The target is ribosomal RNA small subunit methyltransferase A from Alkaliphilus metalliredigens.

Target sequence: MDKIVSPSKTKAIVEKYKFRFSKSLGQNFLIDQNILEDIVDGADIQPDDCVIEIGPGIGTLTQFIAEKAHKVVAIEIDRNLIPILKHTLADYQNVEVINQDVLKVDLHQLIADKFEGKPVKVIANLPYYVTTPIVMRFLEEKVPVDSLVIMIQKEVAVRMQAGPGTKDYGALSIAVQYYCNPEILLKVPPSVFIPQPKVESIVIKLQVYPEPKVKVERDDLMFALVKDAFGKRRKTLLNALSSGLLQLSKEIVRESLEAANIDENRRGETLTIEEYATLTKEVAARQ

Starting minibinder sequence: MTKREELEERLGNVTEQLKKIIFYVVFEERTEKFIEIAEKAYSLIVEIALNTPLDAPLEEIEKYIERAEKIIEEFEKEKEKARQ

Structure prediction before any mutation:
């Protein structure tokens, strides 16, 4: 089948299959070839790469991915899109479509079963309310992927990339940057989607580190410390950590901060990931 | 105009509220209770999308609306407790 990226072809397919855009899922279909090509180029797909596409929609982006990748597995939650995908992807022998919720897929097993030990990249065009959980699942479970290229709301992308001491720096920033290097690739105007979303989208590339950015034996404790520190943004680290969910005494917190060479009067939003890692080590030593 | 059109519009409205709840938890409040509510909201959105075909019985649509309204009410109560 010829490429379907255009307003007229997208509308024709939707009408032919009597598909109605679901308000429940917030589905937005990309209709601009230049944006689509920029996404695929930014993913830097090599001939040996295998791709997991999450939320293929009617297969618009999938058609371009399939021409570059060794193999594509496309995961689509909406069973109403499956007959459409069988039609639009019929000419591509390297594409497999799975009707499942990606949050319920055993991603390690999928990769082991489908991809022959080849490099894996993820491409996703997802509604804003599910993007972060899906991304964090890939990262936290250490799913063996080289990178993720995702389309998300600008607000989320800015938080993923934010550095210490900025207003957008938060627990999400630390969680993402612990596992990967985020890079904003392009801004995507609402006009390139049907239906149009209310806000501007961002394509962000998450380049996954072979190992986390810092070595932390107790990364669960580190994320708990981060959560407590950002839960009380106006308070000093001493007060935020001693009144948080970890229920650490002021004495333990003060001793840990001193040992980590962190001024107790700083706010949690000023600390780097490296400082949180050092603090985590000192807190763990005093439990 | 029709009863079906009215219910489908209401269903759309409550699912948008569920999406806002999930968004709120990502950016504003990440306590265990709010995360639990967001998970319920997400699960219901998915269930509605998978099980509400164009010709779904109106009674089924009404039940989904009621379930969504309960989650929204739980969220609003929890927000009120957090303000205290």
């Amino acid at each position: 089948m010829d490429k379907i990226v255009s307003p007229s072809k997208t509308k024709a397919i939707v009408e032919k299959y009597k598909f109605r855009f679901s308000k429940s899922l917030g589905q937005n279909f990309l209709i601009d070839q230049n944006i689509l090509e920029d996404i695929v180029d930014g993913a830097d797909i090599q001939p040996d790469d295998c791709v997991i596409e999450i939320g293929p929609g009617i297969g618009t982006l999938t058609q371009f991915i399939a021409e570059k990748a060794h193999k594509v597995v496309a995961i689509e939650i909406d069973r109403n899109l499956i007959p459409i995908l069988k039609h639009t992807l019929a000419d591509y022998q390297n594409v497999e479509v799975i009707n499942q919720d990606v949050l319920k897929v055993d991603l390690h097993q999928l990769i082991a079963d489908k991809f022959e030990g080849k490099p894996v990249k993820v491409i996703a065009n997802l509604p804003y309310y599910v993007t972060t959980p899906i991304v964090m699942r890939f990262l936290e479970e250490k799913v063996p992927v080289d990178s993720l290229v995702i389309m998300i709301q600008k607000e989320v992308a800015v938080r993923m990339q934010a550095g210490p001491g900025t207003k957008d720096y938060g627990a999400l920033s630390i969680a993402v940057q612990y596992y990967c290097n985020p890079e904003i690739l392009l801004k995507v105007p609402p006009s390139v989607f049907i239906p149009q979303p209310k806000v501007e989208s961002i394509v962000i590339k998450l380049q996954v580190y072979p190992e986390p950015k810092v070595k932390v034996e107790r990364d669960d404790l580190m994320f708990a410390l981060v959560k407590d520190a950002f839960g009380k943004r106006r308070k000093t680290l001493l007060n935020a950590l001693s009144s948080g969910l970890l229920q650490l005494s002021k004495e333990i917190v003060r001793e840990s901060l001193e040992a980590a060479n962190i001024d107790e009067n700083r706010r949690g939003e000023t600390l780097t990931i490296e400082e949180y890692a050092t603090l985590t080590k000192e807190v763990a030593a005093r439990q | 105009m029709t009863k079906r059109e009215e219910l489908e519009e209401r269903l759309g409205n409550v699912t948008e509220q569920l999406k806002k709840i999930i968004f709120y938890v990502v950016f504003e409040e990440r306590t265990e209770k709010f995360i639990e509510i967001a998970e319920k909201a997400y699960s219901l959105i998915v269930e509605i999308a998978l099980n509400t075909p164009l010709d779904a019985p109106l009674e089924e649509i009404e039940k989904y609306i009621e379930r969504a309204e309960k989650i929204i009410e739980e969220f609003e109560k929890e927000k009120e407790k957090a303000r205290q």

Every structure and binding outcome described here is a computational prediction, not a measurement.

We begin with T15->Y in the binder's first helix, which ranks worse than the starting design. Neither version settles into a reliable position on the target, so we have no contacts to explain the difference. The start remains our template, the design we build on and compare against.

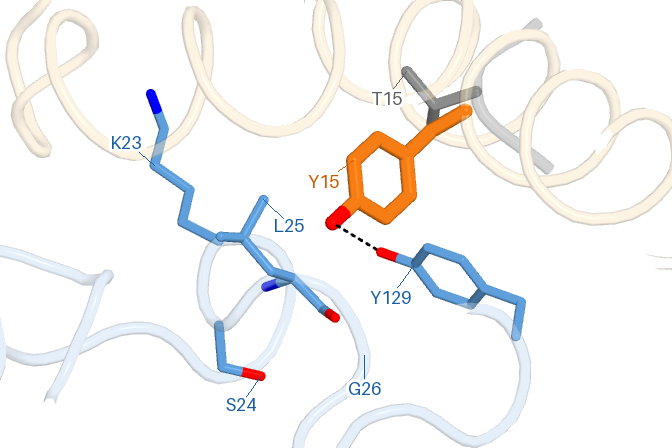
T15->Y near target S24, L25 and Y129, with the old side chain in gray, the new one in orange and target residues in blue. Throughout, dashed lines are the polar contacts of just the one model drawn; the text goes by what most predictions agree on, which may be fewer bonds.

One turn along the helix, K19->L is expected to hurt binding. It trades a flexible, positively charged side chain for a branched hydrocarbon, but the binder's placement is again too uncertain to say why that matters. K19 stays.

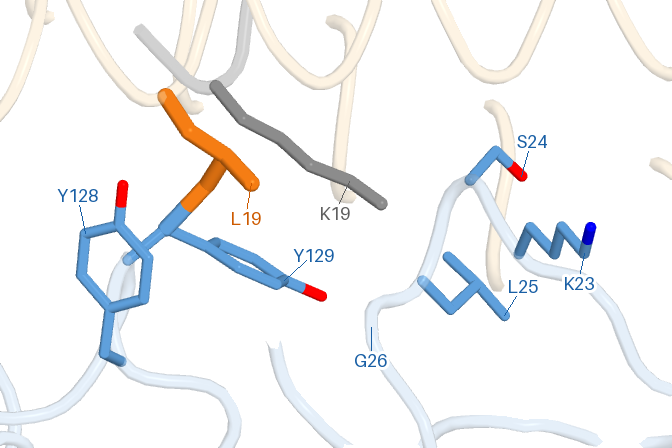
K19->L near target L25, G26, Y128 and Y129.

With F23->I, in the same helix, predicted binding is essentially unchanged. Both versions lack a dependable pose, so this tells us little about the value of the aromatic ring. We keep F23.

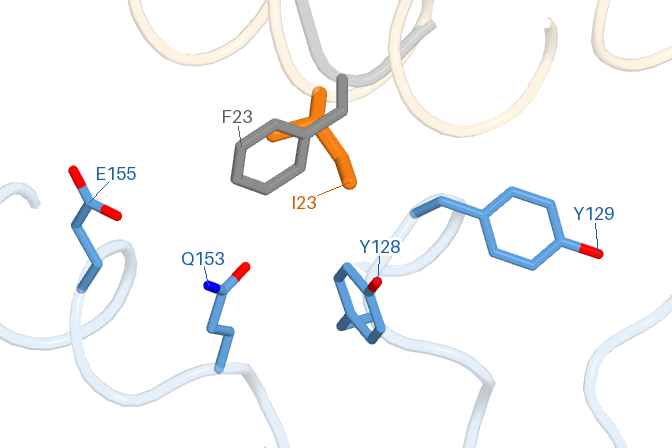
F23->I near target Y128, Y129, Q153 and E155.

Moving to the second helix, L50->Q ranks better. A credible pose now emerges, in which the glutamine rests against target I77 and hydrogen-bonds to its backbone. An amide can satisfy backbone polar groups as leucine cannot, which may help locate the binder. This becomes the template.

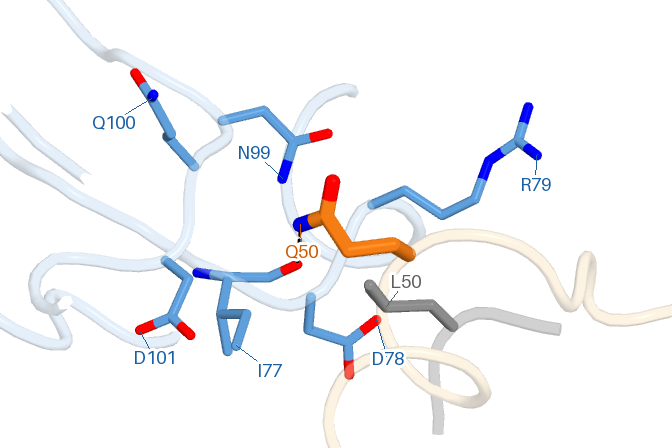
L50->Q beside target I77, D78 and R79.

Next door, A49->V is predicted to boost binding. The alanine touches target L25 and I77, while the valine touches I77 and D78, and both make a backbone-to-backbone hydrogen bond with target R79. Binder V26 also picks up target P133, so the benefit may come from a small adjustment of the whole binder. We carry V49 forward.

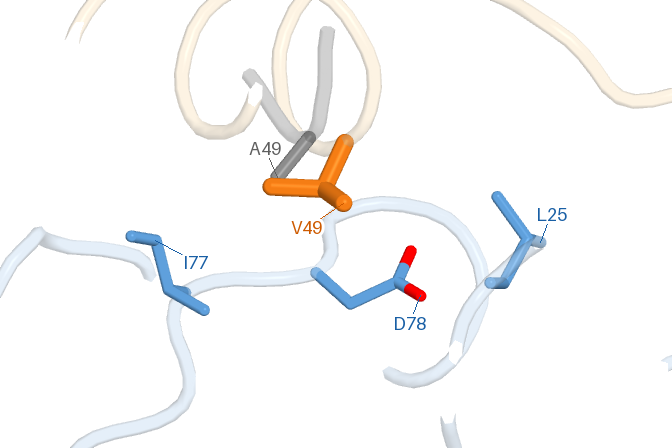
A49->V among target L25, I77 and D78.

The following design combines T15->N, Q50->D and the loop substitution P53->Y, and predicted binding is sharply reduced. In the template, T15 has no consistent partner, Q50 lies against target I77, and P53 only grazes target N80. The variant loses its reliable pose altogether. An aspartate near the target's acidic D78 could be unfavorable, as could losing a loop-stiffening proline, but we cannot separate these effects. None is kept.

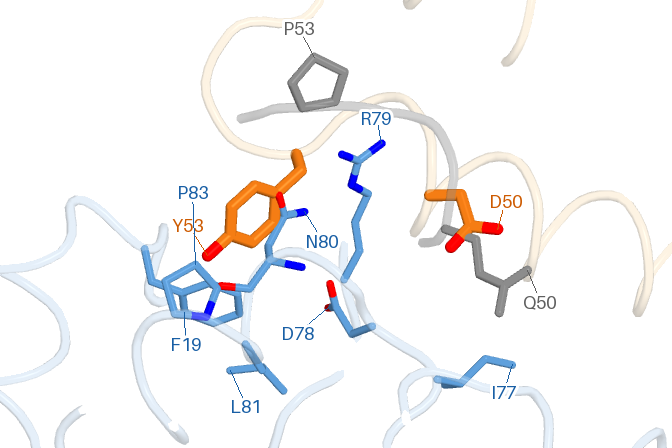
P53->Y and Q50->D near target I77, D78, R79 and N80, with the variant overlaid on the template's pose.

Back in the first helix, F23->T is predicted to be damaging. The phenylalanine nestles against target Y128, Y129 and V156, whereas threonine hardly reaches Y129. Binder E16 and K19 lose contacts with Y128, and V49 loses its bond to target R79, although Q50 gains one. A small polar residue probably leaves this hydrophobic patch underfilled, so F23 stays.

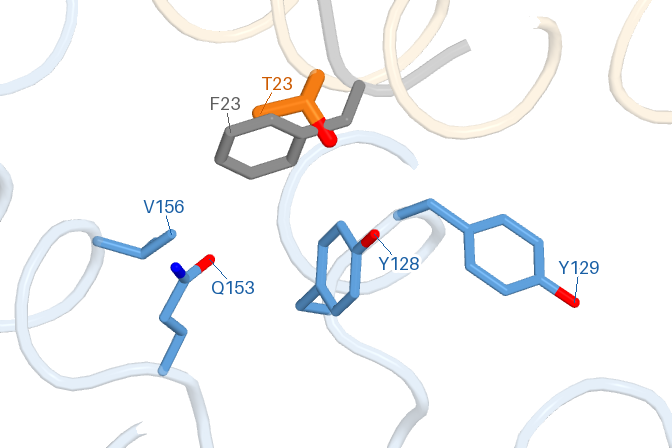
F23->T beside target Y128, Y129 and V156.

V26->E, also in the first helix, is expected to help. Valine contacts target T132 and P133; glutamate keeps only T132, while binder F23 gains contact with target E155. No new salt bridge or hydrogen bond appears, so the contacts offer no clear reason for the gain. E26 joins the template.

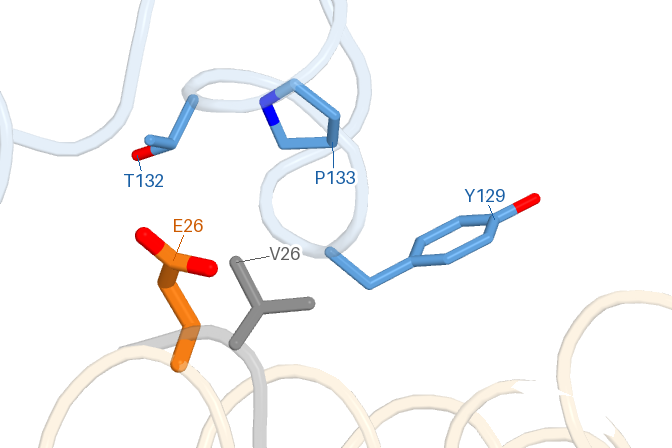
V26->E beside target Y129, T132 and P133.

Restoring the original leucine with Q50->L ranks far worse. Both side chains touch target I77, but with leucine the backbone bond from binder V49 to target R79 disappears, and binder R30 sits close to the similarly charged target K227. Glutamine seems to support the alignment of the binder in a way that hydrophobic contact alone does not. We retain it.

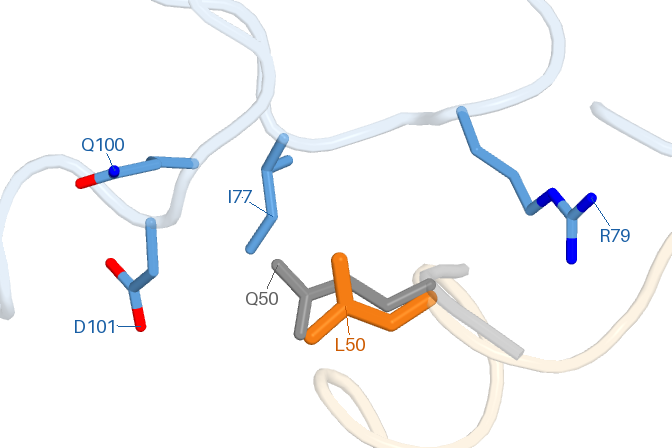
Q50->L near target I77, R79, Q100 and D101.

In the loop after the second helix, L54->R is predicted to diminish binding. Leucine lies against target F21 and N80. Arginine instead touches target K18 and hydrogen-bonds to the backbone of Y17 and K18, while binder T52 loses F21 and V49 loses its bond to R79. The new bonds apparently do not make up for what is lost, and the template stands.

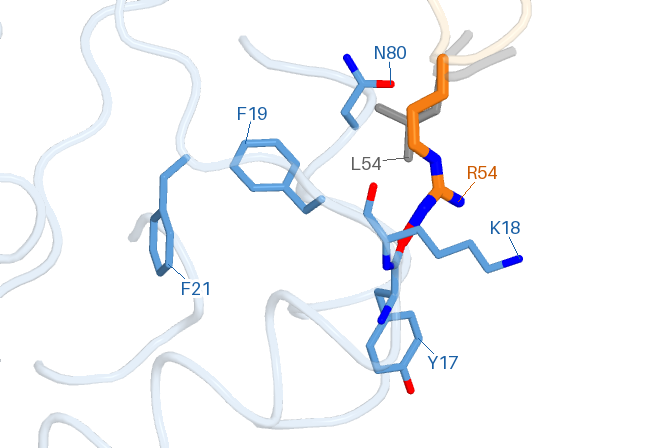
L54->R among target Y17, K18, F21 and N80.

Shortening the same residue with L54->A also ranks worse. Alanine makes no lasting contact, and the same T52 and V49 interactions vanish, even though binder Q50 bonds to the backbone of target I77. Together, the two substitutions suggest that a sizeable hydrophobic side chain holds this loop in place. L54 stays.

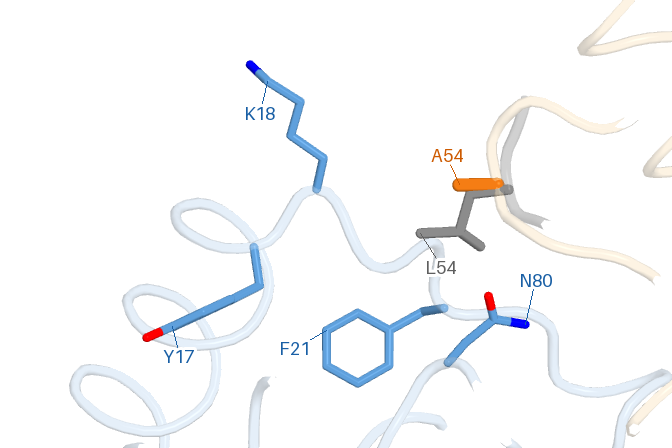
L54->A near target Y17, K18, F21 and N80.

Now take K19->M, F27->D and Q50->E together, a combination expected to hurt badly. In the template, K19 hydrogen-bonds to the backbone of target L25 and lies along Y128 and Y129. Binder F27 contacts target V156, R159 and L172, and Q50 contacts I77. The variant has no trustworthy pose. It removes an amine and an aromatic ring while adding two acids, and no single change can be blamed. We discard it.

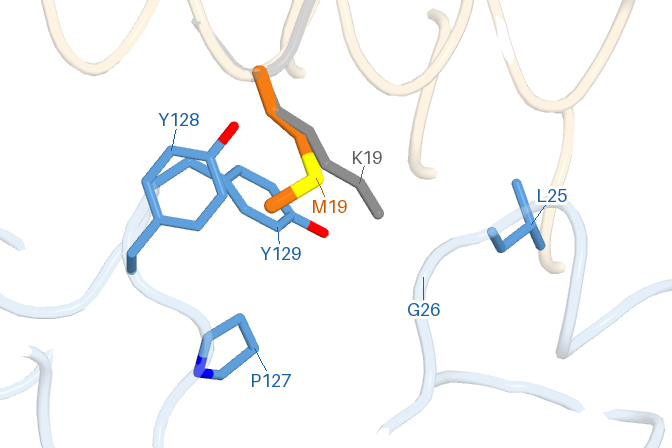
K19->M near target L25, Y128 and Y129, with the variant overlaid on the template's pose.

In the second helix, I48->V is predicted to be tolerated. Isoleucine touches target F21, while the shorter valine merely brushes L25, and binder T52 also loses F21. These particular contacts seem to contribute little. With nothing gained, we keep I48.

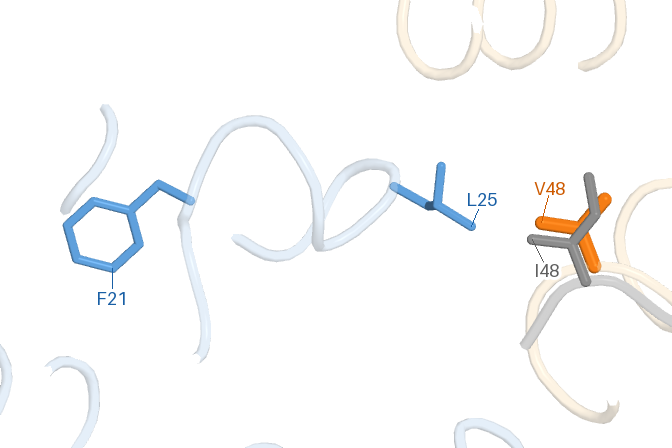
I48->V near target F21 and L25.

For K19->T, predicted binding is greatly reduced. Threonine still touches target Y128 and Y129, but the hydrogen bond to the L25 backbone is gone. Binder E16 exchanges its bond to Y128 for a salt bridge with target K198, and binder I22 and F23 lose contact with Y129 and E155, respectively. Binder R30 bonds to the backbone of target G231 but comes near the positive K227. Lysine's long reach and terminal amine probably matter together, which also fits the leucine and methionine designs. K19 remains.

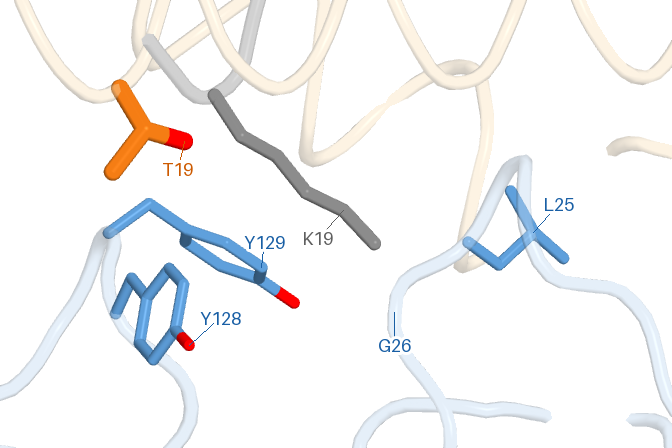
K19->T beside target L25, G26, Y128 and Y129.

Combining I21->M in the first helix, V49->A in the second and T52->L in the loop is predicted to be advantageous. Binder position 21 has no steady target contact either way. A49 gives up valine's contacts with target L25 and D78 but keeps I77 and the backbone bond to R79. L52 loses threonine's contact with target F21 but retains its backbone bond to target N80, and binder L54 adds another. A better-seated loop is plausible, though no one substitution can take the credit. All three enter the template.

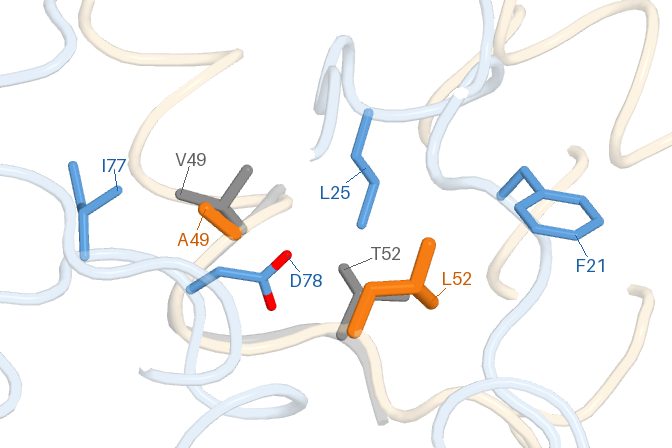
V49->A and T52->L near target F21, L25, I77 and D78.

F27->L, in the first helix, ranks about the same. Phenylalanine contacts target V156, R159 and L172. Leucine touches E155 and R159 and bonds to R159 through its backbone, while binder F23 gains target Y129. The ring appears replaceable by another large hydrophobic group, but without an improvement we keep F27.

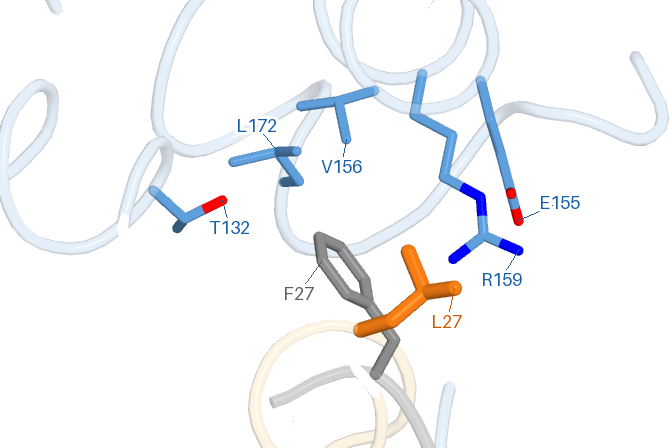
F27->L among target E155, V156, R159 and L172.

With T15->L, predicted binding is virtually unchanged. Either side chain only skims target S24, suggesting that this position lies at the rim of the interface, where added hydrophobicity buys little. T15 stays.

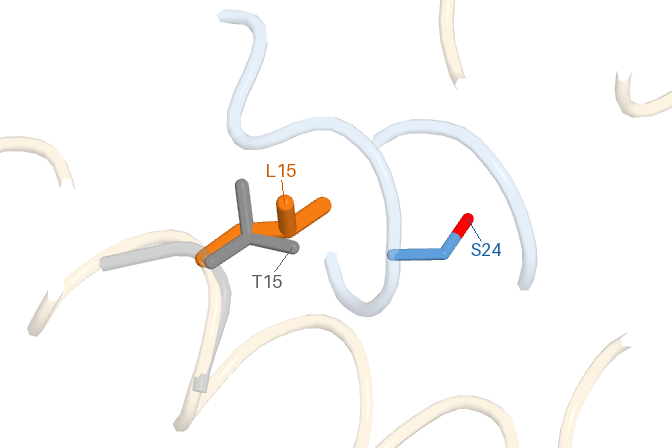
T15->L near target S24.

The best design overall is therefore the template carrying I21->M, V26->E, L50->Q and T52->L, with position 49 back at its original alanine. It ranks far better than the start, and its interface is predicted with confidence.

Final sequence: MTKREELEERLGNVTEQLKKMIFYVEFEERTEKFIEIAEKAYSLIVEIAQNLPLDAPLEEIEKYIERAEKIIEEFEKEKEKARQ

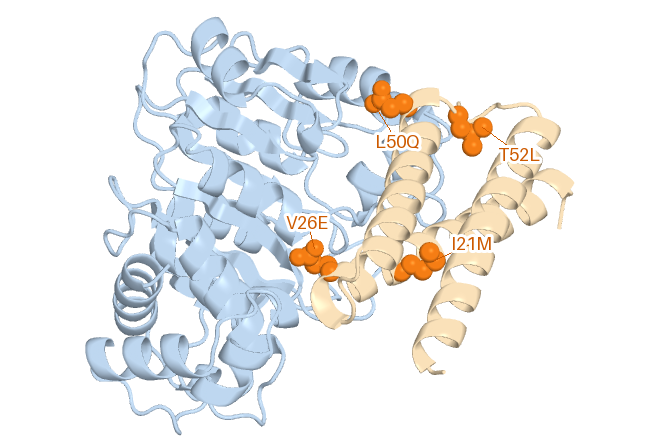
The final complex, with the target in pale blue, the binder in pale orange and side chains that differ from the start as orange spheres.

So what does this target want? The predictions favor a binder that gathers around target Y128 and Y129. From the first helix, K19 lies along both rings and bonds to the backbone of target L25, E16 and the K20 backbone bond to Y128, and I22 covers Y129. Large hydrophobic residues suit binder positions 23 and 27, which reach target V156, with leucine tolerated at 27. Glutamate is preferred to valine at 26, against target T132, and binder E8 forms a salt bridge with target R20.

From the second helix, Y42 hydrogen-bonds to target D101 and contacts L103, Y129 and V130, while I45 meets Y129 and V46 meets I77. These three, like E8, E16, K20 and I22, are never varied, so their importance is inferred from the model alone. Beyond them, the predictions favor a small residue at 49 with its backbone bonded to target R79, glutamine at 50, and a loop whose backbone bonds to target N80, with L54 against target F19 and N80.

They argue against replacing binder K19, putting a small polar residue at 23, returning to leucine at 50, or swapping L54 for a tiny or positively charged side chain. Acids at 27 and 50 are suspect too, although they appear only alongside other substitutions.